The target is a YegP family protein from a Flavobacteriales bacterium, possibly a single domain of it: MSTFELFRDTNNDLCFQLKTASGKVLLTSEGFESKAEAEEAIERAVSLAPEARSYERSRSEEGHGFTLQSYDGEIVATGELFATTGERDKAIEAVKDNAEEAEVVGYDR

The starting design is a helical minibinder of 63 residues: SPTDEEIFQTRLKIVRLIAQLRREGASAETVYARIRRVAEENGMSEELIQRMLVEFMAEWLAQ

Structure prediction before any mutation:
Amino acid sequence: MSTFELFRDTNNDLCFQLKTASGKVLLTSEGFESKAEAEEAIERAVSLAPEARSYERSRSEEGHGFTLQSYDGEIVATGELFATTGERDKAIEAVKDNAEEAEVVGYDR
Amino acid sequence: SPTDEEIFQTRLKIVRLIAQLRREGASAETVYARIRRVAEENGMSEELIQRMLVEFMAEWLAQ
């Protein structure tokens, strides 16, 4: 079962990660001050994930990445970095395949 | 009245339903009826059902 996992980062902010059933991280959110904000971000991620236009691809010295963005350009979550564009694009397809049915787990369910 | 967790889980069900209904090419009338049914079945109050319908139908029609 793929999951949206809620957790606290080192700043004690709530974040979510979308993970595959095997535990591979597909998306990581920014930190939120409240559970309600993190949950709203999960709703937006589920709504946006099926839409190709929601993904912004990027390249840096660290590799090939992507963000999941709302239509006004707000970043909802960030993907992992990959050595190749092929790996990065497969990760985008994995987000599309996993986000819709992912179970929400973690802190104070 | 429903808890915050129950509201969140219900909203998530509705978001997923909307994605399915877009793939099926559903009419706005069908979408309205299906959202209302999910909210009712999950114990949302009439006030909350109306707020959810306003929000999610606006999202549907804007697409």

The site on the target runs along a helix bearing Lys35, Glu39, Ile42, Glu43, Val46 and Ser47, and takes in the strand residue Val104 and the loop residues Pro50, Glu100, Glu101 and Ala102. It mixes acidic side chains with nonpolar ones, and the binder faces it with its first helix. Nothing here was tested in the laboratory: the structures and all effects on binding are a model's predictions. Each candidate is compared with the parent sequence, the best design so far.

The first candidate has tyrosine in place of Leu12, on the binder's first helix, and it ranks worse. Leucine rests against the target's Glu43, whereas tyrosine reaches Ile42, Val46 and Val104 and hydrogen bonds to the backbone of Ala102. However, the binder's Arg16 loses its own bond to that backbone and its packing on Glu100. The large ring may make its contacts at a neighbor's expense.

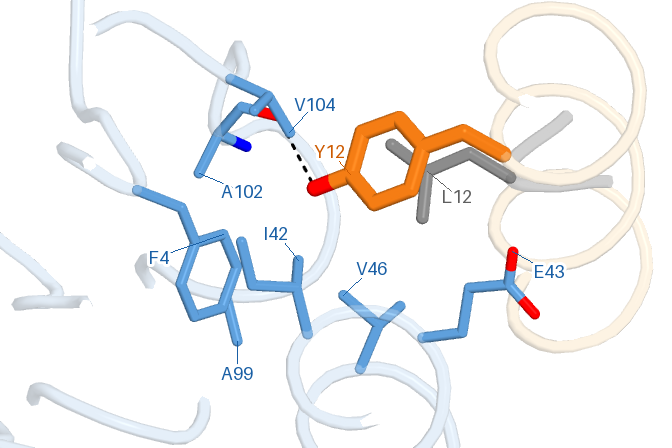
Tyrosine in place of Leu12 near the target's Ile42, Glu43, Val46, Ala102 and Val104, with the old side chain gray, the new one orange and target residues blue. Each close-up shows one of several predicted models, with close polar atoms joined by dashes; a bond that most other predictions lack is treated as absent in the text.

With glutamine in place of Arg37, on the binder's second helix, the prediction is about level. Neither side chain keeps in touch with the target, which probably explains why removing the charge matters so little. The parent sequence keeps its arginine.

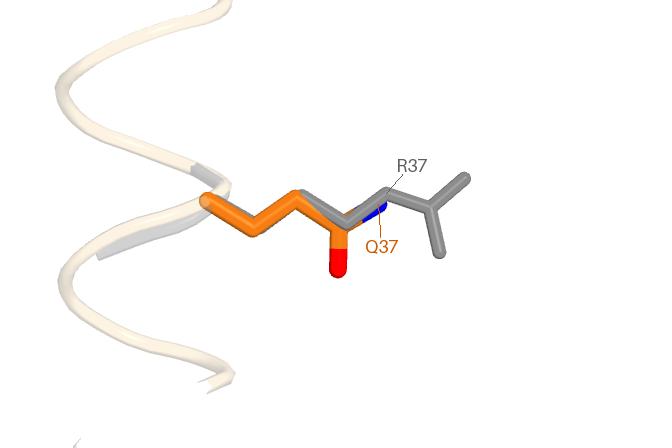
Glutamine in place of Arg37, with no target residue near enough to draw.

Back on the first helix, leucine in place of Arg11 comes out behind in the prediction. Arginine both lies against the target's Glu43 and forms a salt bridge with it. Leucine preserves the packing but offers the carboxylate no partner, and the missing charge pair is the likely cost.

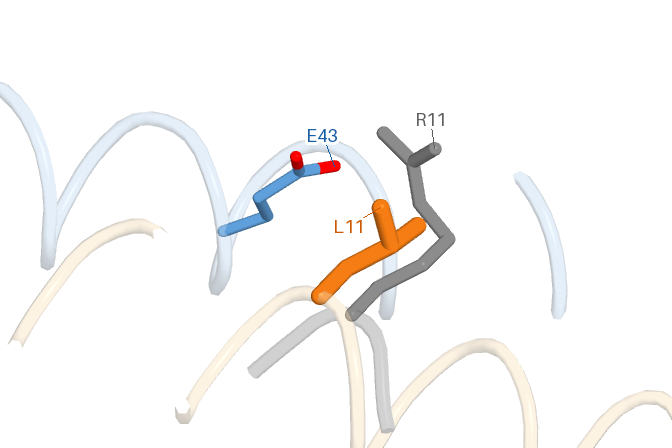
Leucine in place of Arg11, beside the target's Glu43.

Tyrosine in place of Phe8, a turn earlier in that helix, ranks far worse. Like phenylalanine, it packs against the target's Glu39, Glu43 and Val104, and it adds a hydrogen bond to the backbone of Glu39. These contacts do not explain the drop. One possibility is that burying a hydroxyl here costs more than the bond repays.

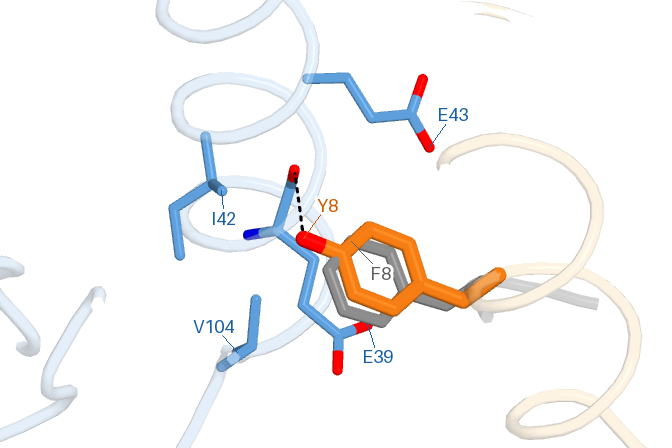
Tyrosine in place of Phe8, among the target's Glu39, Ile42, Glu43 and Val104.

A candidate with lysine in place of Arg11 ranks worse than the parent sequence. Lysine is also positive and still lies against the target's Glu43, but it forms no salt bridge, and the binder's Glu55 now sits near that same negative group. Charge alone seems insufficient, perhaps because the pairing needs arginine's longer reach and broad guanidinium tip.

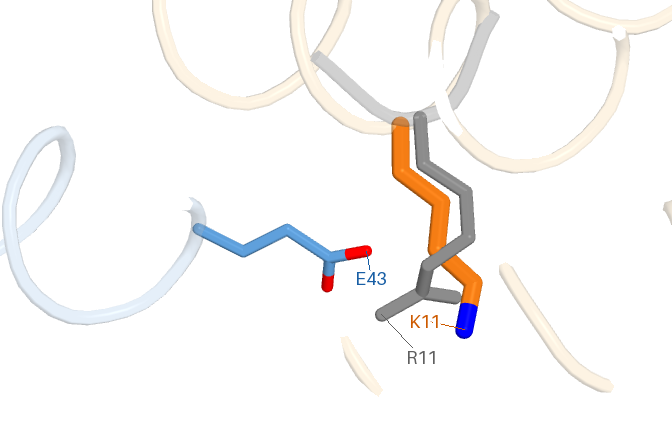
Lysine in place of Arg11, next to the target's Glu43.

Putting tyrosine in place of Arg11 leaves the design far behind in the prediction. The ring leans on the target's Glu43, and again the salt bridge is gone. The contacts do not show why it fares worse than leucine, although a bulky, rigid ring may be harder to accommodate.

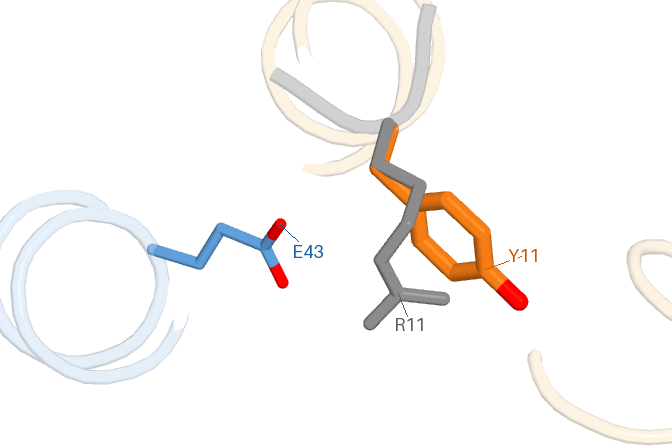
Tyrosine in place of Arg11, with the target's Glu43.

On the binder's third helix, leucine in place of Glu59 ranks about the same. The glutamate has no lasting contact with the target, and leucine only grazes Ser47, while the binder's Leu12 slips off Glu43. So marginal a touch apparently adds little, and the change is not kept.

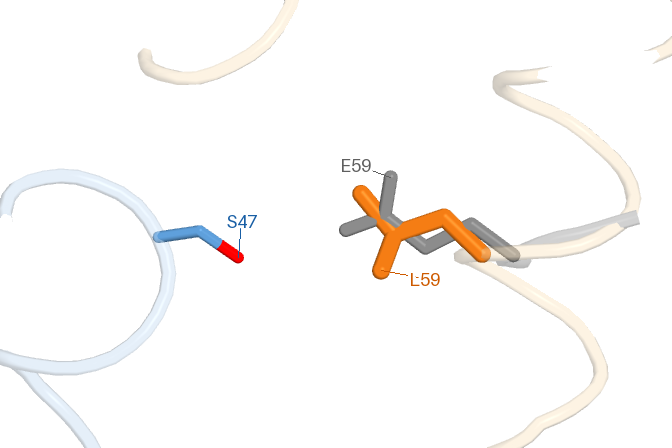
Leucine in place of Glu59, near the target's Ser47.

Serine in place of Thr3, in the loop that begins the binder, leaves the ranking essentially unchanged. Neither residue engages the target. A hydrogen bond appears between the binder's distant Gln63 and the target's Arg53, with no evident benefit, and the parent sequence stands.

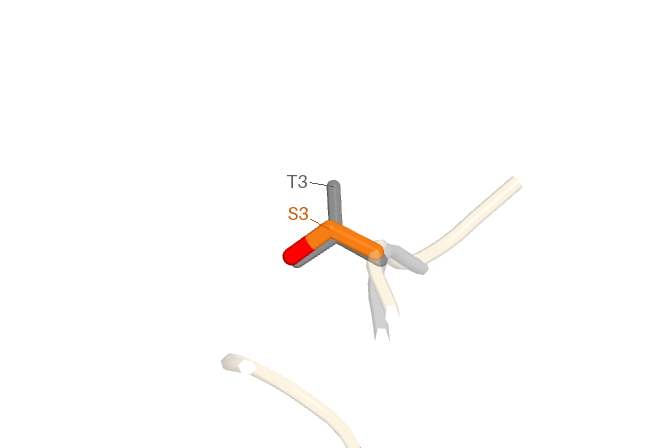
Serine in place of Thr3, with no target residue close enough to show.

The next candidate carries glutamine in place of Phe8 and ranks far worse. Glutamine stays against the target's Glu39 and reaches Tyr107, but gives up the ring's contacts with Glu43 and Val104. Farther along, the binder's Arg23 loses its salt bridge to Glu100. A flexible polar side chain appears to be a poor substitute for a flat, nonpolar one here.

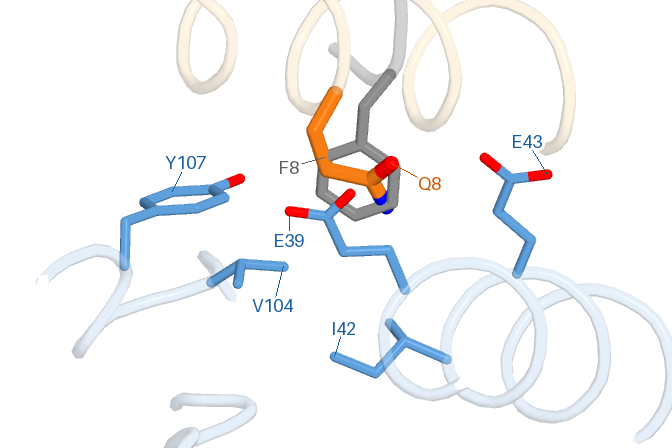
Glutamine in place of Phe8, with the target's Glu39, Glu43, Val104 and Tyr107.

Histidine in place of Arg11 falls behind in the prediction. It packs on the target's Glu43 and hydrogen bonds to it, but a short, usually neutral imidazole does not reproduce the salt bridge. Every replacement tried here retains the packing and loses the charge pair, which suggests that the pair is what favors arginine.

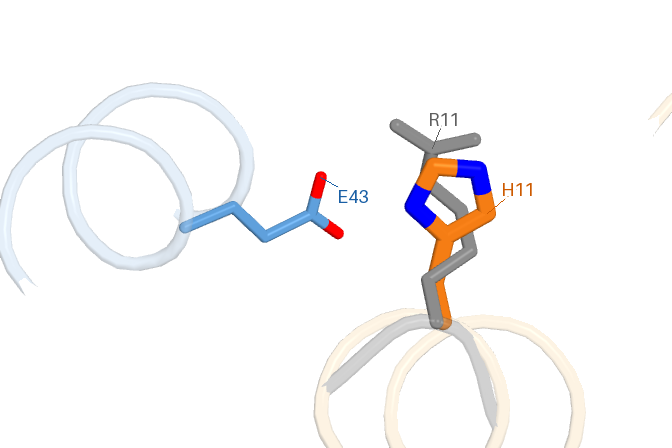
Histidine in place of Arg11, alongside the target's Glu43.

With arginine in place of Phe8, the design comes out far behind in the prediction. Arginine forms a salt bridge with the target's Glu39 and a hydrogen bond with Tyr107, packing against both. As with glutamine, though, it leaves Glu43 and Val104, and the binder's Arg23 parts from Glu100. Together with the tyrosine result, this suggests that the position calls for a nonpolar side chain despite the acids around it.

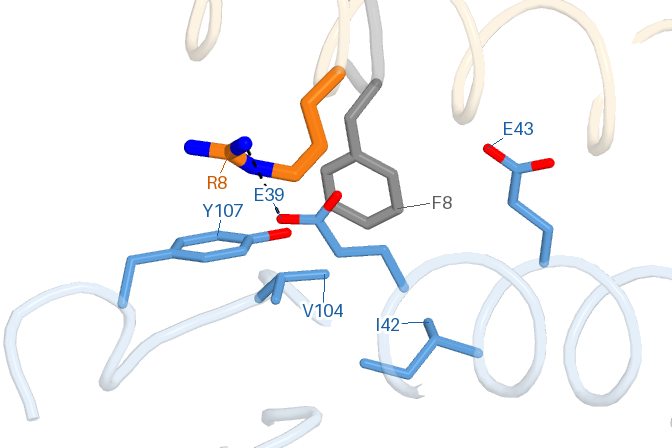
Arginine in place of Phe8, with the target's Glu39, Glu43, Val104 and Tyr107.

Isoleucine in place of Val15, midway along the first helix, ranks better. Valine packs on the target's Val46 and Ser47, and isoleucine, longer by one carbon, keeps both and extends to Glu43. The binder's Phe8 also picks up Ile42, while Arg16 gains Val46 and a hydrogen bond to the backbone of Ala99. Those shifts also occur in candidates that rank worse, so snugger packing at position 15 is the likelier cause. This design becomes the parent sequence.

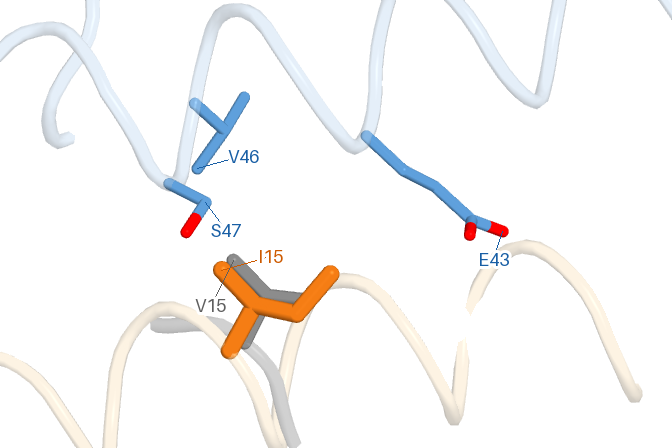
Isoleucine in place of Val15, against the target's Glu43, Val46 and Ser47.

In this background, lysine in place of the neighboring Arg16 ranks worse. Arginine packs on the target's Val46, Glu100 and Glu101 and hydrogen bonds to the backbone at Ala99, Glu100 and Ala102. Lysine keeps much of this but loses the Ala99 bond and the Glu101 contact. Its compact amino group probably cannot span the loop's carbonyls as a guanidinium can.

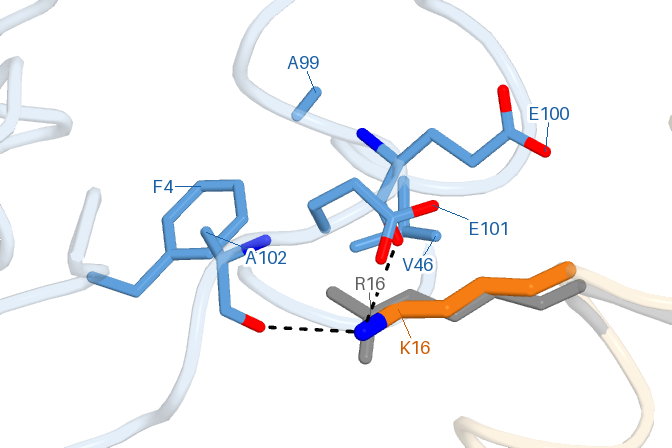
Lysine in place of Arg16, near the target's Val46 and the loop from Ala99 to Ala102.

The candidate with tyrosine in place of Arg16 comes out behind in the prediction. The ring packs on the target's Val46, Pro50, Ala99 and Glu100 and finds a hydrogen bond to the backbone of Lys96, but all of arginine's backbone bonds are lost. The binder's Arg11 and Leu12 also give up packing on Glu43 and Val46, respectively. New contacts seem not to make up for the lost hold on the loop.

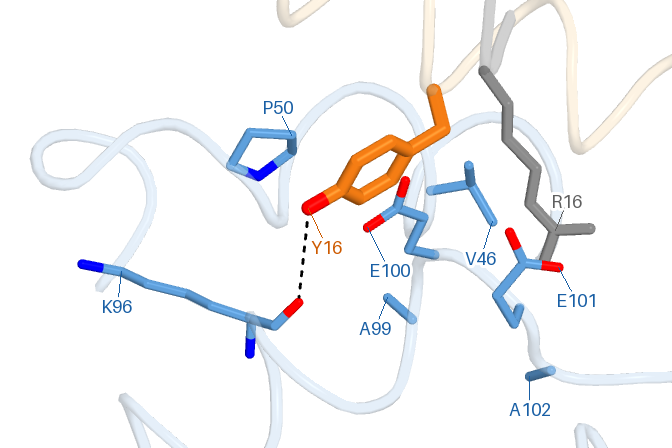
Tyrosine in place of Arg16, with the target's Val46, Pro50, Lys96, Ala99 and Glu100.

Valine in place of Leu12 ranks far worse. In the current parent sequence, leucine packs on the target's Glu43 and Val46, and the shorter valine only brushes them. It probably leaves a gap, and its branching next to the backbone is also less suited to a helix. With tyrosine disfavored too, this position appears sensitive to size in both directions.

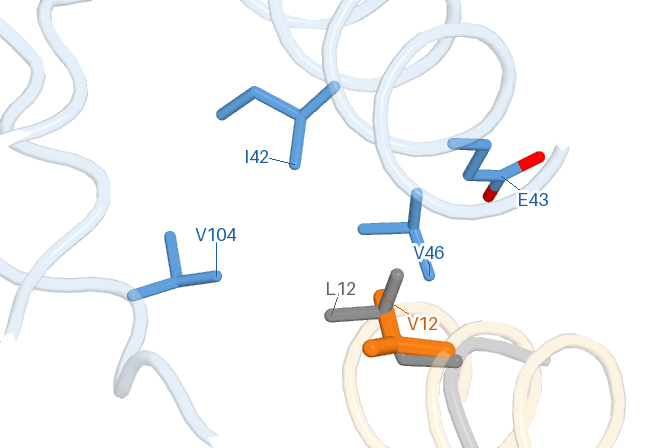
Valine in place of Leu12, facing the target's Ile42, Glu43, Val46 and Val104.

Farther along the first helix, leucine in place of Ala19 comes out ahead in the prediction. Alanine hardly reaches the target's Pro50, while leucine settles against Val46, Pro50 and Glu100. The binder's Leu12 and Arg16 lose their packing on Val46, and Arg16 its bond to Ala99, but filling this largely nonpolar space evidently outweighs that. The parent sequence now carries both Ile15 and Leu19.

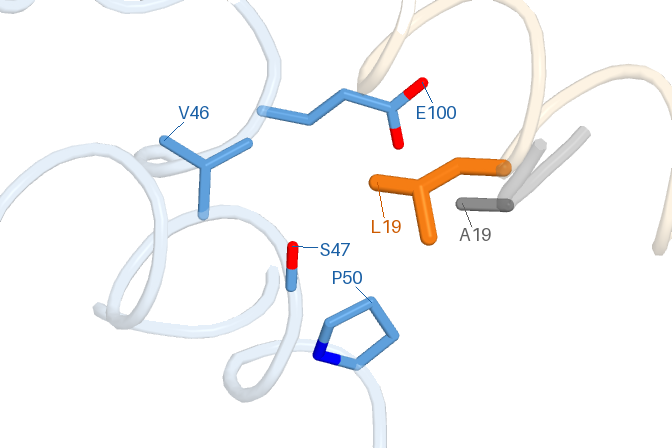
Leucine in place of Ala19, among the target's Val46, Ser47, Pro50 and Glu100.

With phenylalanine in place of Leu19, the candidate ranks far worse. The ring keeps leucine's partners on the target and adds Ser47, but the binder's Ile15 loses its contact with Val46. The space that accommodates leucine may be too tight for a ring, which would then crowd the residue one turn away.

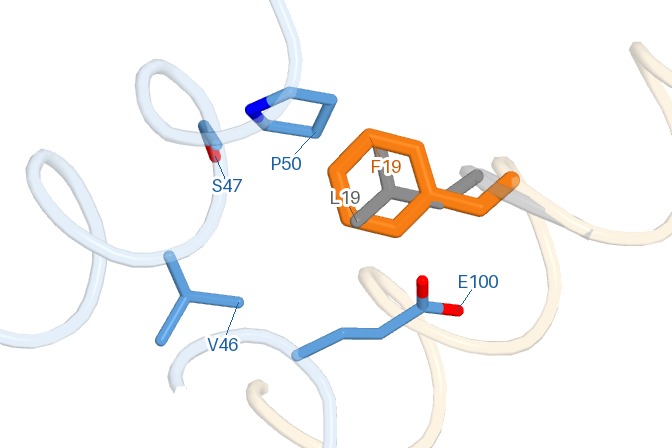
Phenylalanine in place of Leu19, by the target's Val46, Ser47, Pro50 and Glu100.

Arginine in place of Ile15 ranks worse. It makes a salt bridge with the target's Glu43 and a hydrogen bond with Ser47, but no longer packs on Val46 or Ser47. Glu43 already has the binder's Arg11 as a partner, so another may be worth less than the close nonpolar fit it replaces. Isoleucine stays.

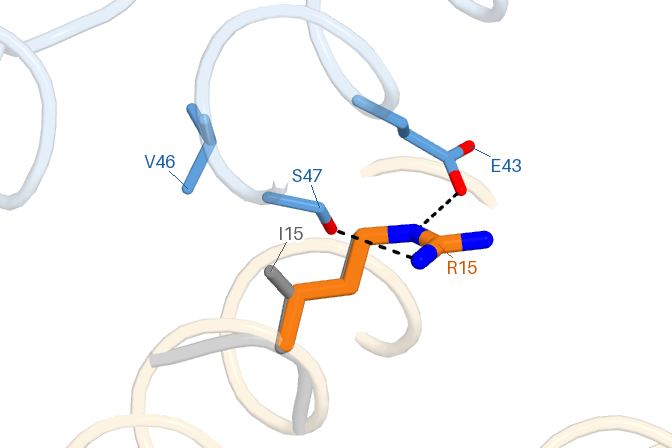
Arginine in place of Ile15, with the target's Glu43, Val46 and Ser47.

The best design overall has isoleucine in place of Val15 and leucine in place of Ala19. It ranks far better than the starting design, and its interface is predicted with confidence: SPTDEEIFQTRLKIIRLILQLRREGASAETVYARIRRVAEENGMSEELIQRMLVEFMAEWLAQ

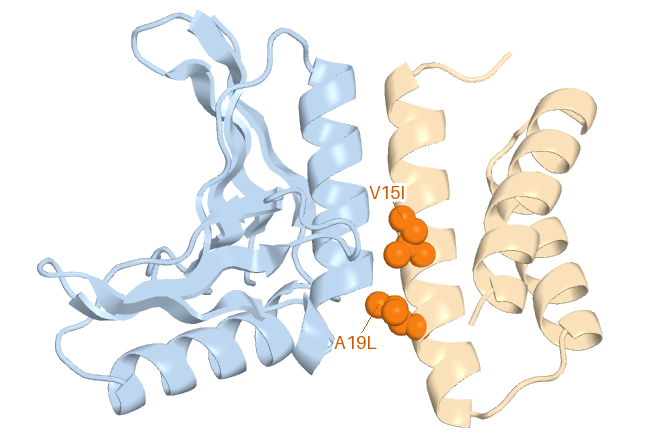
The final complex, with the target pale blue, the binder pale orange and the changed side chains, Ile15 and Leu19, as orange spheres.

Against this target, the predictions favor a helix that presents a closely fitted nonpolar stripe, flanked by arginines. Binder position 8 does best with phenylalanine, lying across the target's Glu39, Ile42, Glu43 and Val104. Positions 12, 15 and 19 favor medium-sized aliphatic side chains: leucine against Glu43, isoleucine over Glu43, Val46 and Ser47, and leucine among Val46, Pro50 and Glu100.

Arginine is preferred at position 11, for its salt bridge with the target's Glu43, and at position 16, for its hydrogen bonds to the backbone of Glu100 and Ala102. Lysine matches it at neither. The binder's Glu5 and Arg23 add salt bridges to Lys35 and Glu100 at the ends of the interface, though neither position was varied.

The predictions disfavor polar groups at position 8, the aromatic rings tried at 12 and 19, a shorter side chain at 12, and trading nonpolar packing at 8 or 15 for a new salt bridge. The changes tried away from the contact face, at 3, 37 and 59, make little difference. The predicted gains come from modestly enlarging small nonpolar residues near the target's Val46 while keeping the existing arginines.